Q: The target is a sterol-binding domain-containing protein from Actinoplanes.

Target sequence: MFTDVDPADLEPREFAELLRRTPVAELRSAMAGPHRRTVLDGIFTRMPGLLRRDRAGTLAAVIHWCVGGRPDGGADTYELVVADGVCTLSDRPRHQPRLTLSLGAMELLDLIAGRSSPVSMLVLGRMKARGDMALTVRVPSLFEIPKP

Starting minibinder: NNLTKEEEEAIIKFFEAAFEFAKTPEAKNAEDLDEAAKKFIVKELRKFVKDGHLSKEEFDKLANDPNFDLLFEYQLELLGLYYQIKARLAAEQ

The two are predicted to dock like this:
């Protein structure tokens, strides 16, 4: 069962493969329940390690990822801070973001699984951006997301 | 950028069409979002070719790239231009 898995216990490619093998209905049910937090925390704990340092250059930015799909209509916000070629995850949102990216939980899982590219999600409005639009177009190239 | 008014309008219309397509059941229920996006983009870029905003040779390179890397890079360039245009228009109000 997907709900027995802590993403932090898997290598990124192993987790992506698990997502691709898990029925969508099972993923949707899990993300609507208490396992959601474990999955989100696991994903965002690893996201700093996905930063492409050669693409980050001298970028200094606070990026918020707002993940919707909660039963109450709210979102969980994760703050990534990029500076000096390093990305760190904050323990809670602390700063005004230069860019806020909003997407649903299922869209986030599709990104992590490599089923959809960030480009497609931005072009088709499945992921929405608010703030620094020049930074928005850099996001797909800043993070190394596994491809199938 | 050195875009003509007509080119700017074409870019705006492209993304307005993309956001409207995204609301359709076809797009919402797509099993492969990248495939749906590729089909939509290719369809709309034919309009750019017809209107002289993209050469037939460049369109063929984009549409026939087997991995669609060139097509997606081109779309990122268009998206960047779209955001610049929208920011400029908002500042002019």
């Amino acid at each position: 069962m997907f709900t027995d898995v802590d993403p932090a216990d898997l290598e990124p490619r192993e987790f992506a493969e698990l997502l691709r093998r898990t029925p969508v209905a099972e993923l949707r049910s899990a993300m609507a329940g208490p396992h959601r937090r474990t999955v989100l925390d696991g994903i965002f704990t690893r996201m700093p390690g996905l930063l492409r340092r050669d693409r980050a250059g001298t970028l200094a930015a606070v990026i918020h990822w707002c993940v919707g799909g909660r039963p109450d209509g709210g979102a969980d916000t994760y703050e990534l801070v990029v500076a000096d070629g390093v990305c760190t995850l904050s323990d809670r949102p602390r700063h005004q973001p230069r860019l806020t990216l909003s997407l649903g939980a299922m869209e986030l899982l599709d990104l992590i699984a490599g089923r959809s590219s960030p480009v497609s999600m931005l072009v088709l409005g499945r992921m929405k951006a608010r703030g620094d639009m020049a930074l928005t177009v850099r996001v797909p190239s800043l993070f190394e997301i596994p491809k199938p | 950028n050195n875009l003509t008014k007509e080119e700017e309008e074409a870019i705006i219309k492209f993304f307005e069409a993309a956001f409207e397509f995204a609301k359709t059941p076809e797009a919402k229920n797509a099993e492969d979002l990248d495939e749906a996006a590729k089909k939509f983009i290719v369809k709309e870029l034919r309009k750019f070719v017809k209107d002289g905003h993209l050469s037939k040779e460049e369109f063929d390179k984009l549409a026939n790239d087997p991995n669609f890397d060139l097509l997606f890079e081109y779309q990122l360039e268009l998206l960047g231009l779209y955001y610049q245009i929208k920011a400029r228009l908002a500042a002019e109000q």

A: The structures and all effects on binding are computed predictions, presumably reasonable but not measured.

Q: What does lysine in place of the binder's Phe72 do?

A: Predicted affinity decreases sharply. Phe72, in helix 5, rests against the target's Val119, and with lysine the binder cannot be placed reliably. A charged group is probably a poor partner for that nonpolar side chain.

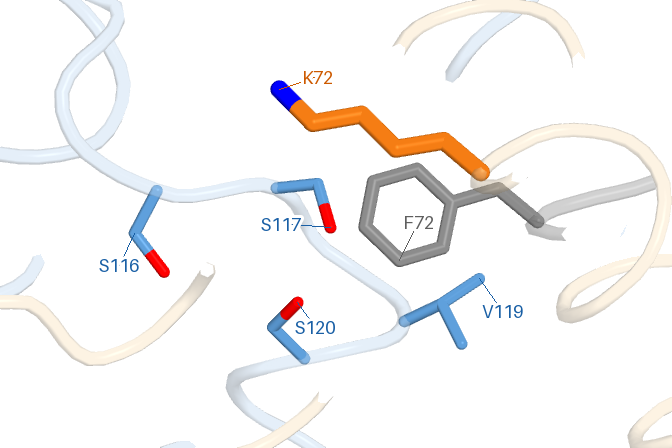
Lysine in place of Phe72, with the old side chain gray, the new one orange, and target residues Ser116, Ser117, Val119 and Ser120 blue. These views use one predicted model apiece and draw its polar contacts as dashes; the discussion ignores those that don't recur across predictions.

Q: And arginine in place of Gln75, on the same helix?

A: That is predicted to be strongly deleterious. Gln75 grazes the target's Val119 and Val123, whereas arginine leaves no convincing complex. Its length and charge may suit those valines badly.

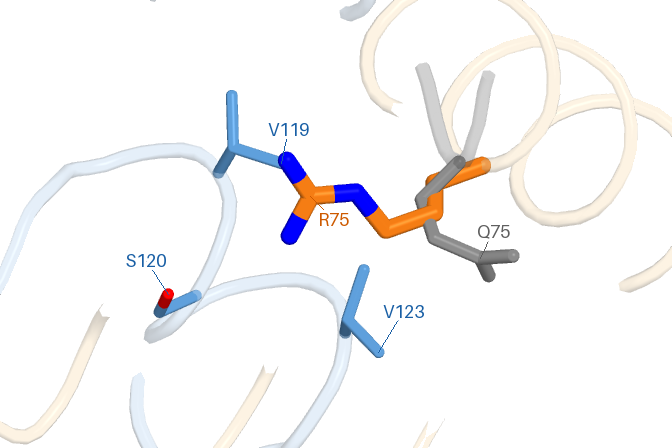
Arginine in place of Gln75, with target Val119, Ser120 and Val123.

Q: What about phenylalanine in place of Asp34, in helix 3?

A: It is far inferior by the score. Asp34 lies against the target's Ser116 and hydrogen-bonds to Ser120 and to both the side chain and backbone of Ser117. A phenyl ring cannot make those bonds, which may be why the binding mode becomes uncertain.

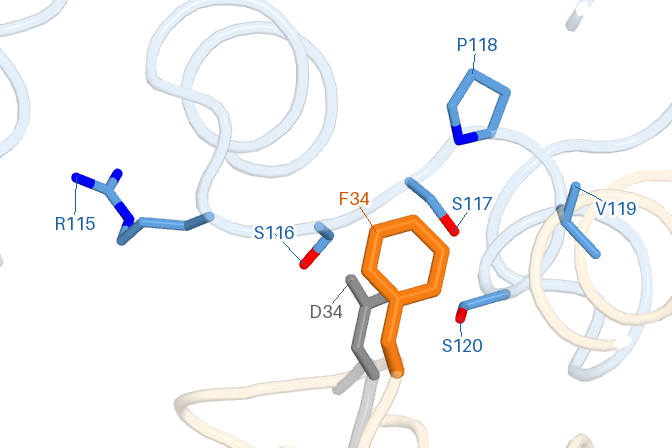
Phenylalanine in place of Asp34, overlaid on the earlier pose, with target residues Arg115 through Ser120.

Q: How does glutamate in place of Pro25 fare?

A: The change is predicted to be neutral. Neither residue keeps a steady hold on the target from this spot in helix 2. The template, meaning the best design so far, remains the starting sequence.

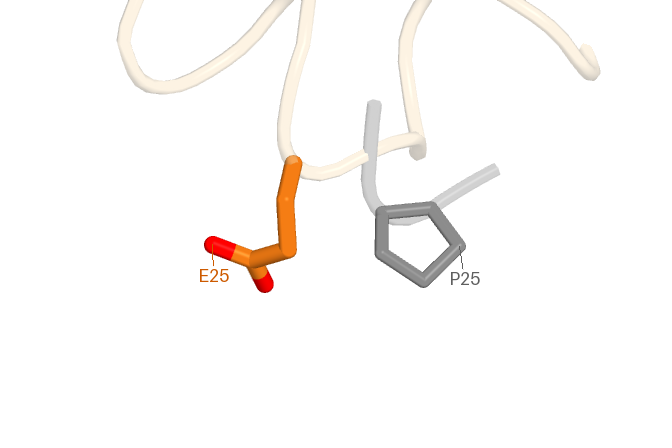
Glutamate in place of Pro25, with no target residue near enough to draw.

Q: What happens with asparagine in place of Asp34?

A: Predicted affinity drops steeply, and no dependable arrangement emerges. Asparagine is about the same size as aspartate, but loses the charge and trades an acceptor oxygen for a donor group. Together with the phenylalanine result, this suggests that the target's serine hydroxyls and backbone NH favor a carboxylate.

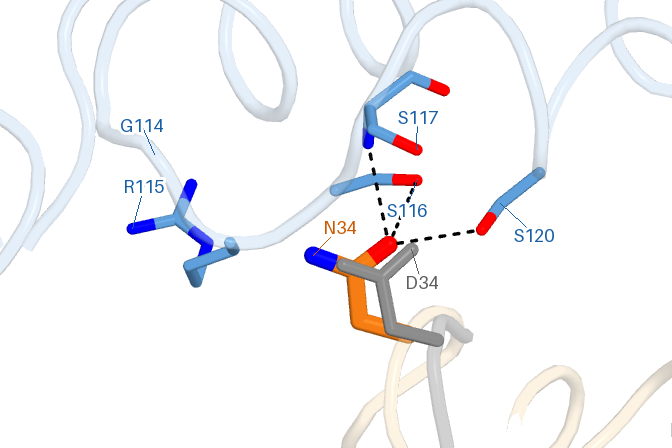
Asparagine in place of Asp34, with target Ser116, Ser117 and Ser120.

Q: And isoleucine in place of Phe15, in helix 1?

A: Predicted affinity is about the same, so the template stays. Isoleucine gives up the ring's faint contact with the target's Val123, which the binder's Gln75 and Leu76 now press against. The backbone of binder Ala27 also loses its hydrogen bond to target Arg126. These shifts may cancel out.

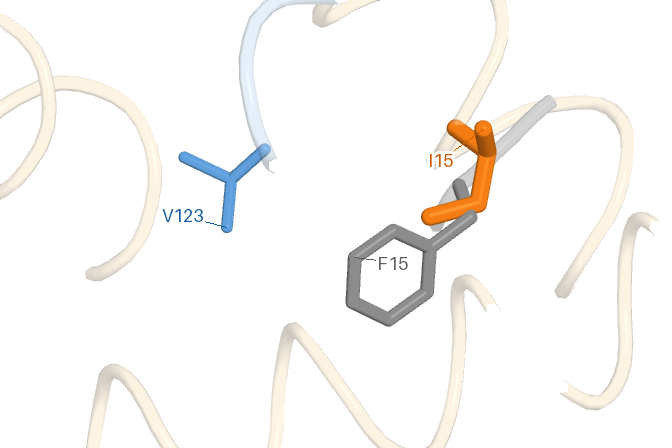
Isoleucine in place of Phe15, with target Val123.

Q: What comes of glutamate in place of Ala18, also in helix 1?

A: This step is predicted to be neutral and is not kept. Alanine sits against the target's Val123, while glutamate only skims Val123 and Leu124, perhaps keeping its charge clear of them. Binder Leu79 gains contact with Val123, and binder Ala27 loses its bond to target Arg126.

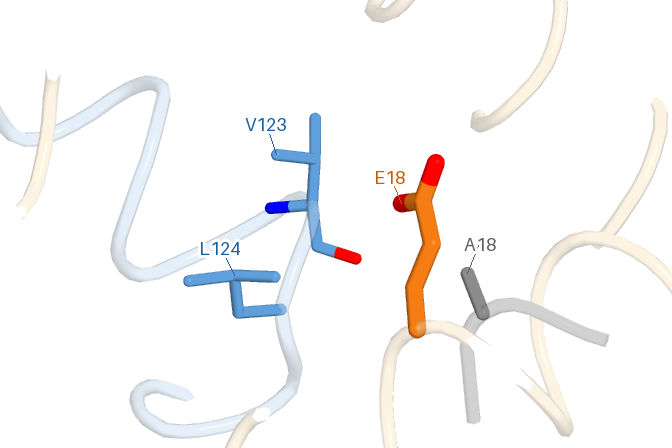
Glutamate in place of Ala18, with target Val123 and Leu124.

Q: What about leucine in place of Ala22, a turn further along?

A: By the score, it is far inferior. Alanine's methyl group nestles against the target's Leu124, and with leucine the binder finds no clear placement. There is probably too little room for the extra bulk.

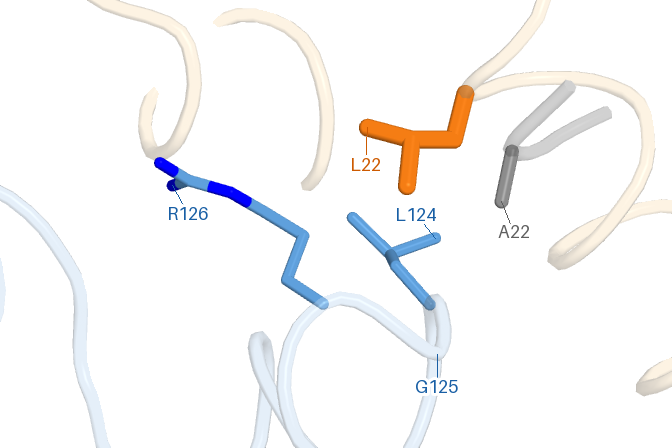
Leucine in place of Ala22, with target Leu124, Gly125 and Arg126.

Q: And leucine in place of Phe15?

A: Predicted affinity decreases. Like phenylalanine, leucine just brushes the target's Val123, while binder Gln75 and Leu76 gain contact with target Val123 and Val137, respectively. The contacts do not explain why leucine does worse when isoleucine is tolerated.

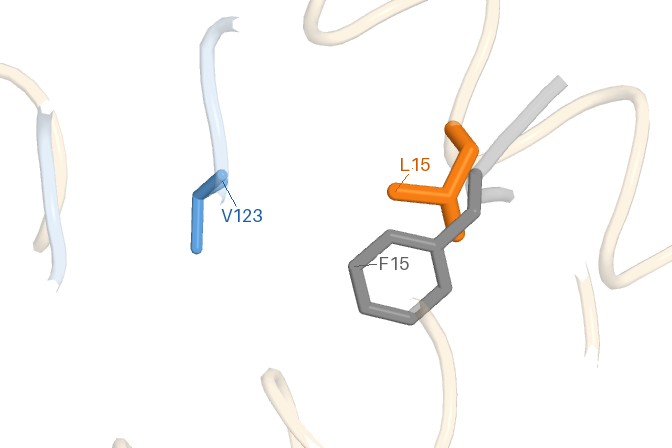
Leucine in place of Phe15, with target Val123.

Q: What does aspartate in place of Glu31, in a binder loop, do?

A: It is predicted to be beneficial, and this design becomes the template. Glutamate has no lasting target contact, whereas aspartate lightly meets the target's Arg115. The shorter side chain may position its negative charge better, but the contact is faint and binder Ala27 loses its bond to target Arg126, so the explanation is tentative.

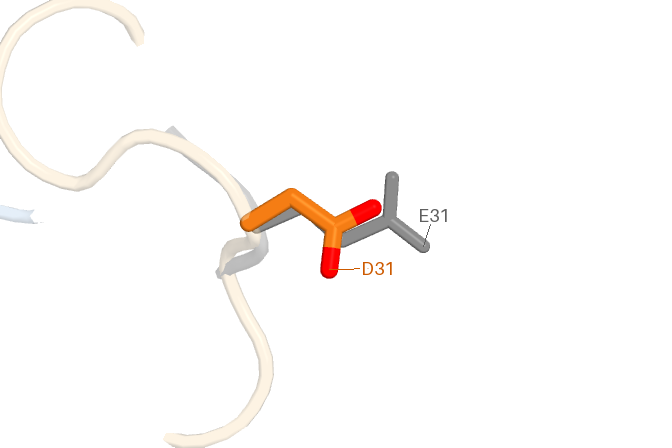
Aspartate in place of Glu31, with the old binder overlaid on the new pose and no target residue near enough to draw.

Q: On that template, how does serine in place of Ala27 fare?

A: Predicted affinity decreases greatly. Ala27, in helix 2, now only grazes the target's Arg126, yet serine leaves the complex poorly defined. That slight contact hardly explains the loss, though a hydroxyl might disturb the binder's own packing.

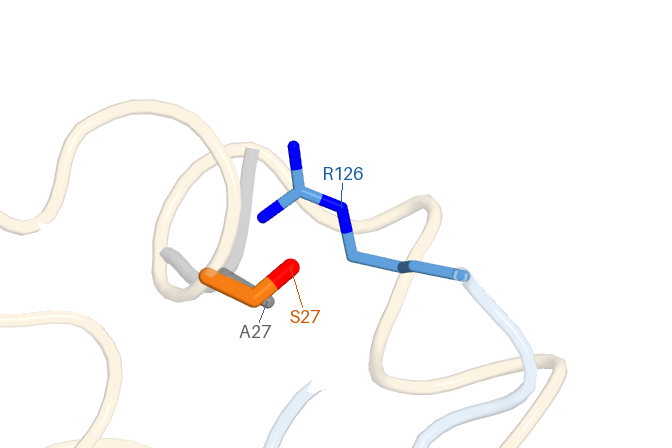
Serine in place of Ala27, with target Arg126.

Q: And isoleucine in place of Ala22?

A: The change is predicted to be highly deleterious. In the template, Ala22 touches the target's Leu124, and its backbone hydrogen-bonds to Arg126. Isoleucine, like leucine, yields no trustworthy complex, again suggesting a tight space.

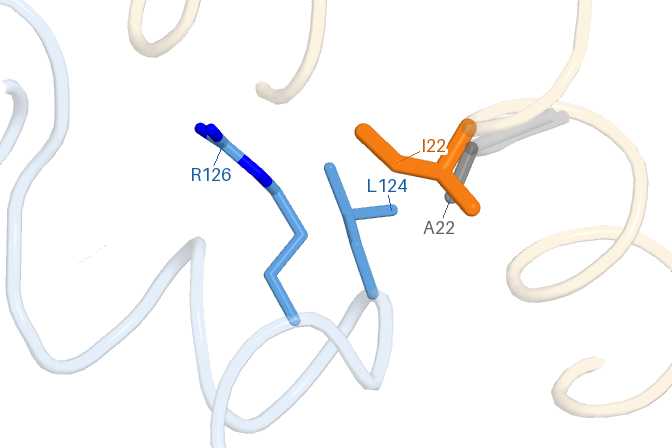
Isoleucine in place of Ala22, with target Leu124 and Arg126.

Q: What about asparagine in place of Lys28, in helix 2?

A: The two are about level by the score, so lysine stays. Asparagine turns a glancing contact with the target's Arg126 into a hydrogen bond. That bond may be worth little more than the bonds to water it replaces.

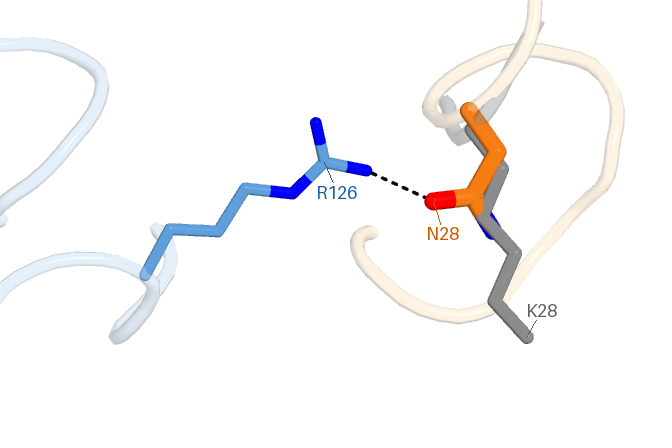
Asparagine in place of Lys28, with target Arg126.

Q: What happens with valine in place of Gln75?

A: Predicted affinity increases, and Val75 joins Asp31 in the template. Glutamine only skims the target's Val123, while valine settles against Val119. Matching nonpolar surfaces would explain this and fits the arginine result too. Other shifts may contribute: the backbones of binder Ala27 and Lys28 gain hydrogen bonds to target Arg126, and binder Leu33 reaches target Met121. Meanwhile, binder Phe15 parts from target Val123, and binder Phe19 from target Leu124 and Gly125.

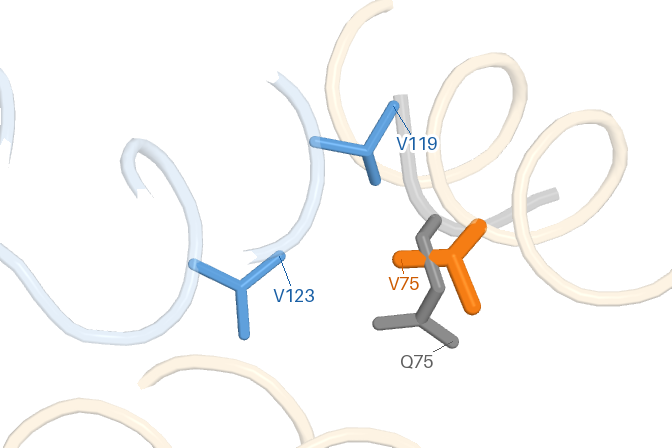
Valine in place of Gln75, with target Val119 and Val123.

Q: And leucine in place of Ala18?

A: It is superior by the score and is kept. In this template, alanine has only marginal contact with the target's Val123 and Leu124, while leucine packs against Val123, although binder Leu79 loses contact with target Leu122. Since glutamate is neutral here on the earlier template, the gain probably comes from added nonpolar surface more than length alone.

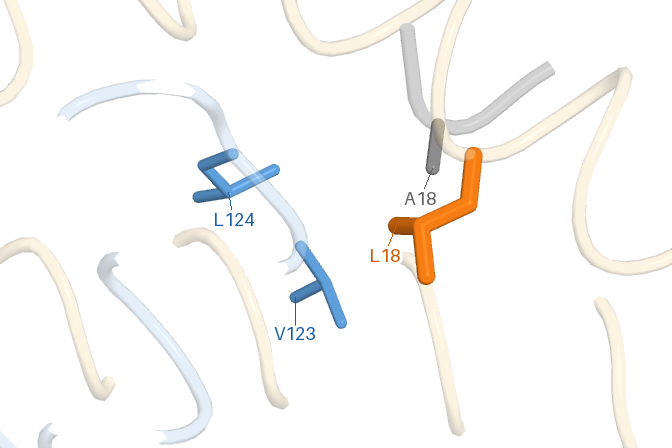
Leucine in place of Ala18, with target Val123 and Leu124.

Q: Which design is best overall?

A: The one combining Leu18, Asp31 and Val75, whose predicted affinity is far above that of the start and whose interface is modelled with confidence.

Final sequence: NNLTKEEEEAIIKFFEALFEFAKTPEAKNADDLDEAAKKFIVKELRKFVKDGHLSKEEFDKLANDPNFDLLFEYVLELLGLYYQIKARLAAEQ

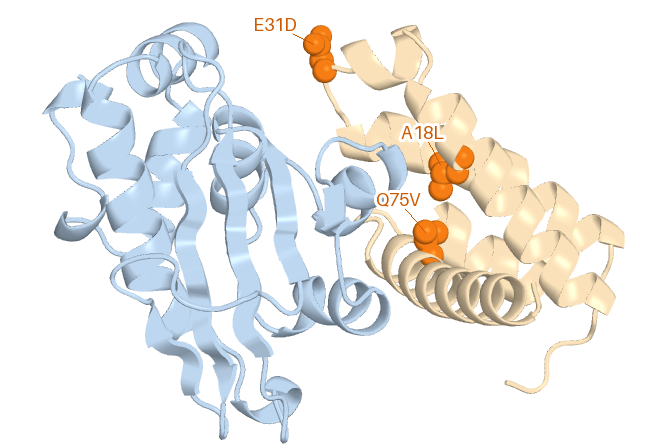
The whole final complex, with the target pale blue, the binder pale orange, and side chains that differ from the start as orange spheres.

Q: What does this target want from a binder?

A: The predictions favor nonpolar side chains over its hydrophobic helical surface. The binder's Leu18 and Phe19 cover target Val123, and its Phe21, Ala22, Leu33 and Ala37 surround target Leu124. From binder helix 5, Phe72, Val75 and Leu76 meet target Val119, while Leu76, Leu79 and Tyr83 together cover target Met133, Val137 and Pro140.

They also favor aspartate at binder position 34, bonding to target Ser117 and Ser120, and aspartate over glutamate at 31. Backbone hydrogen bonds from binder residues 27 and 28 to target Arg126, and a salt bridge from binder Asp69 to target Lys147, complete the modelled interface, though no step isolates their value.

In the binder, the predictions argue against positive charge at 72 or 75, bulk at 22, serine at 27, leucine at 15 and loss of the carboxylate at 34. They favor added hydrophobic surface where contact is loose, at 18 and 75, and keeping alanine where the fit appears tight, at 22.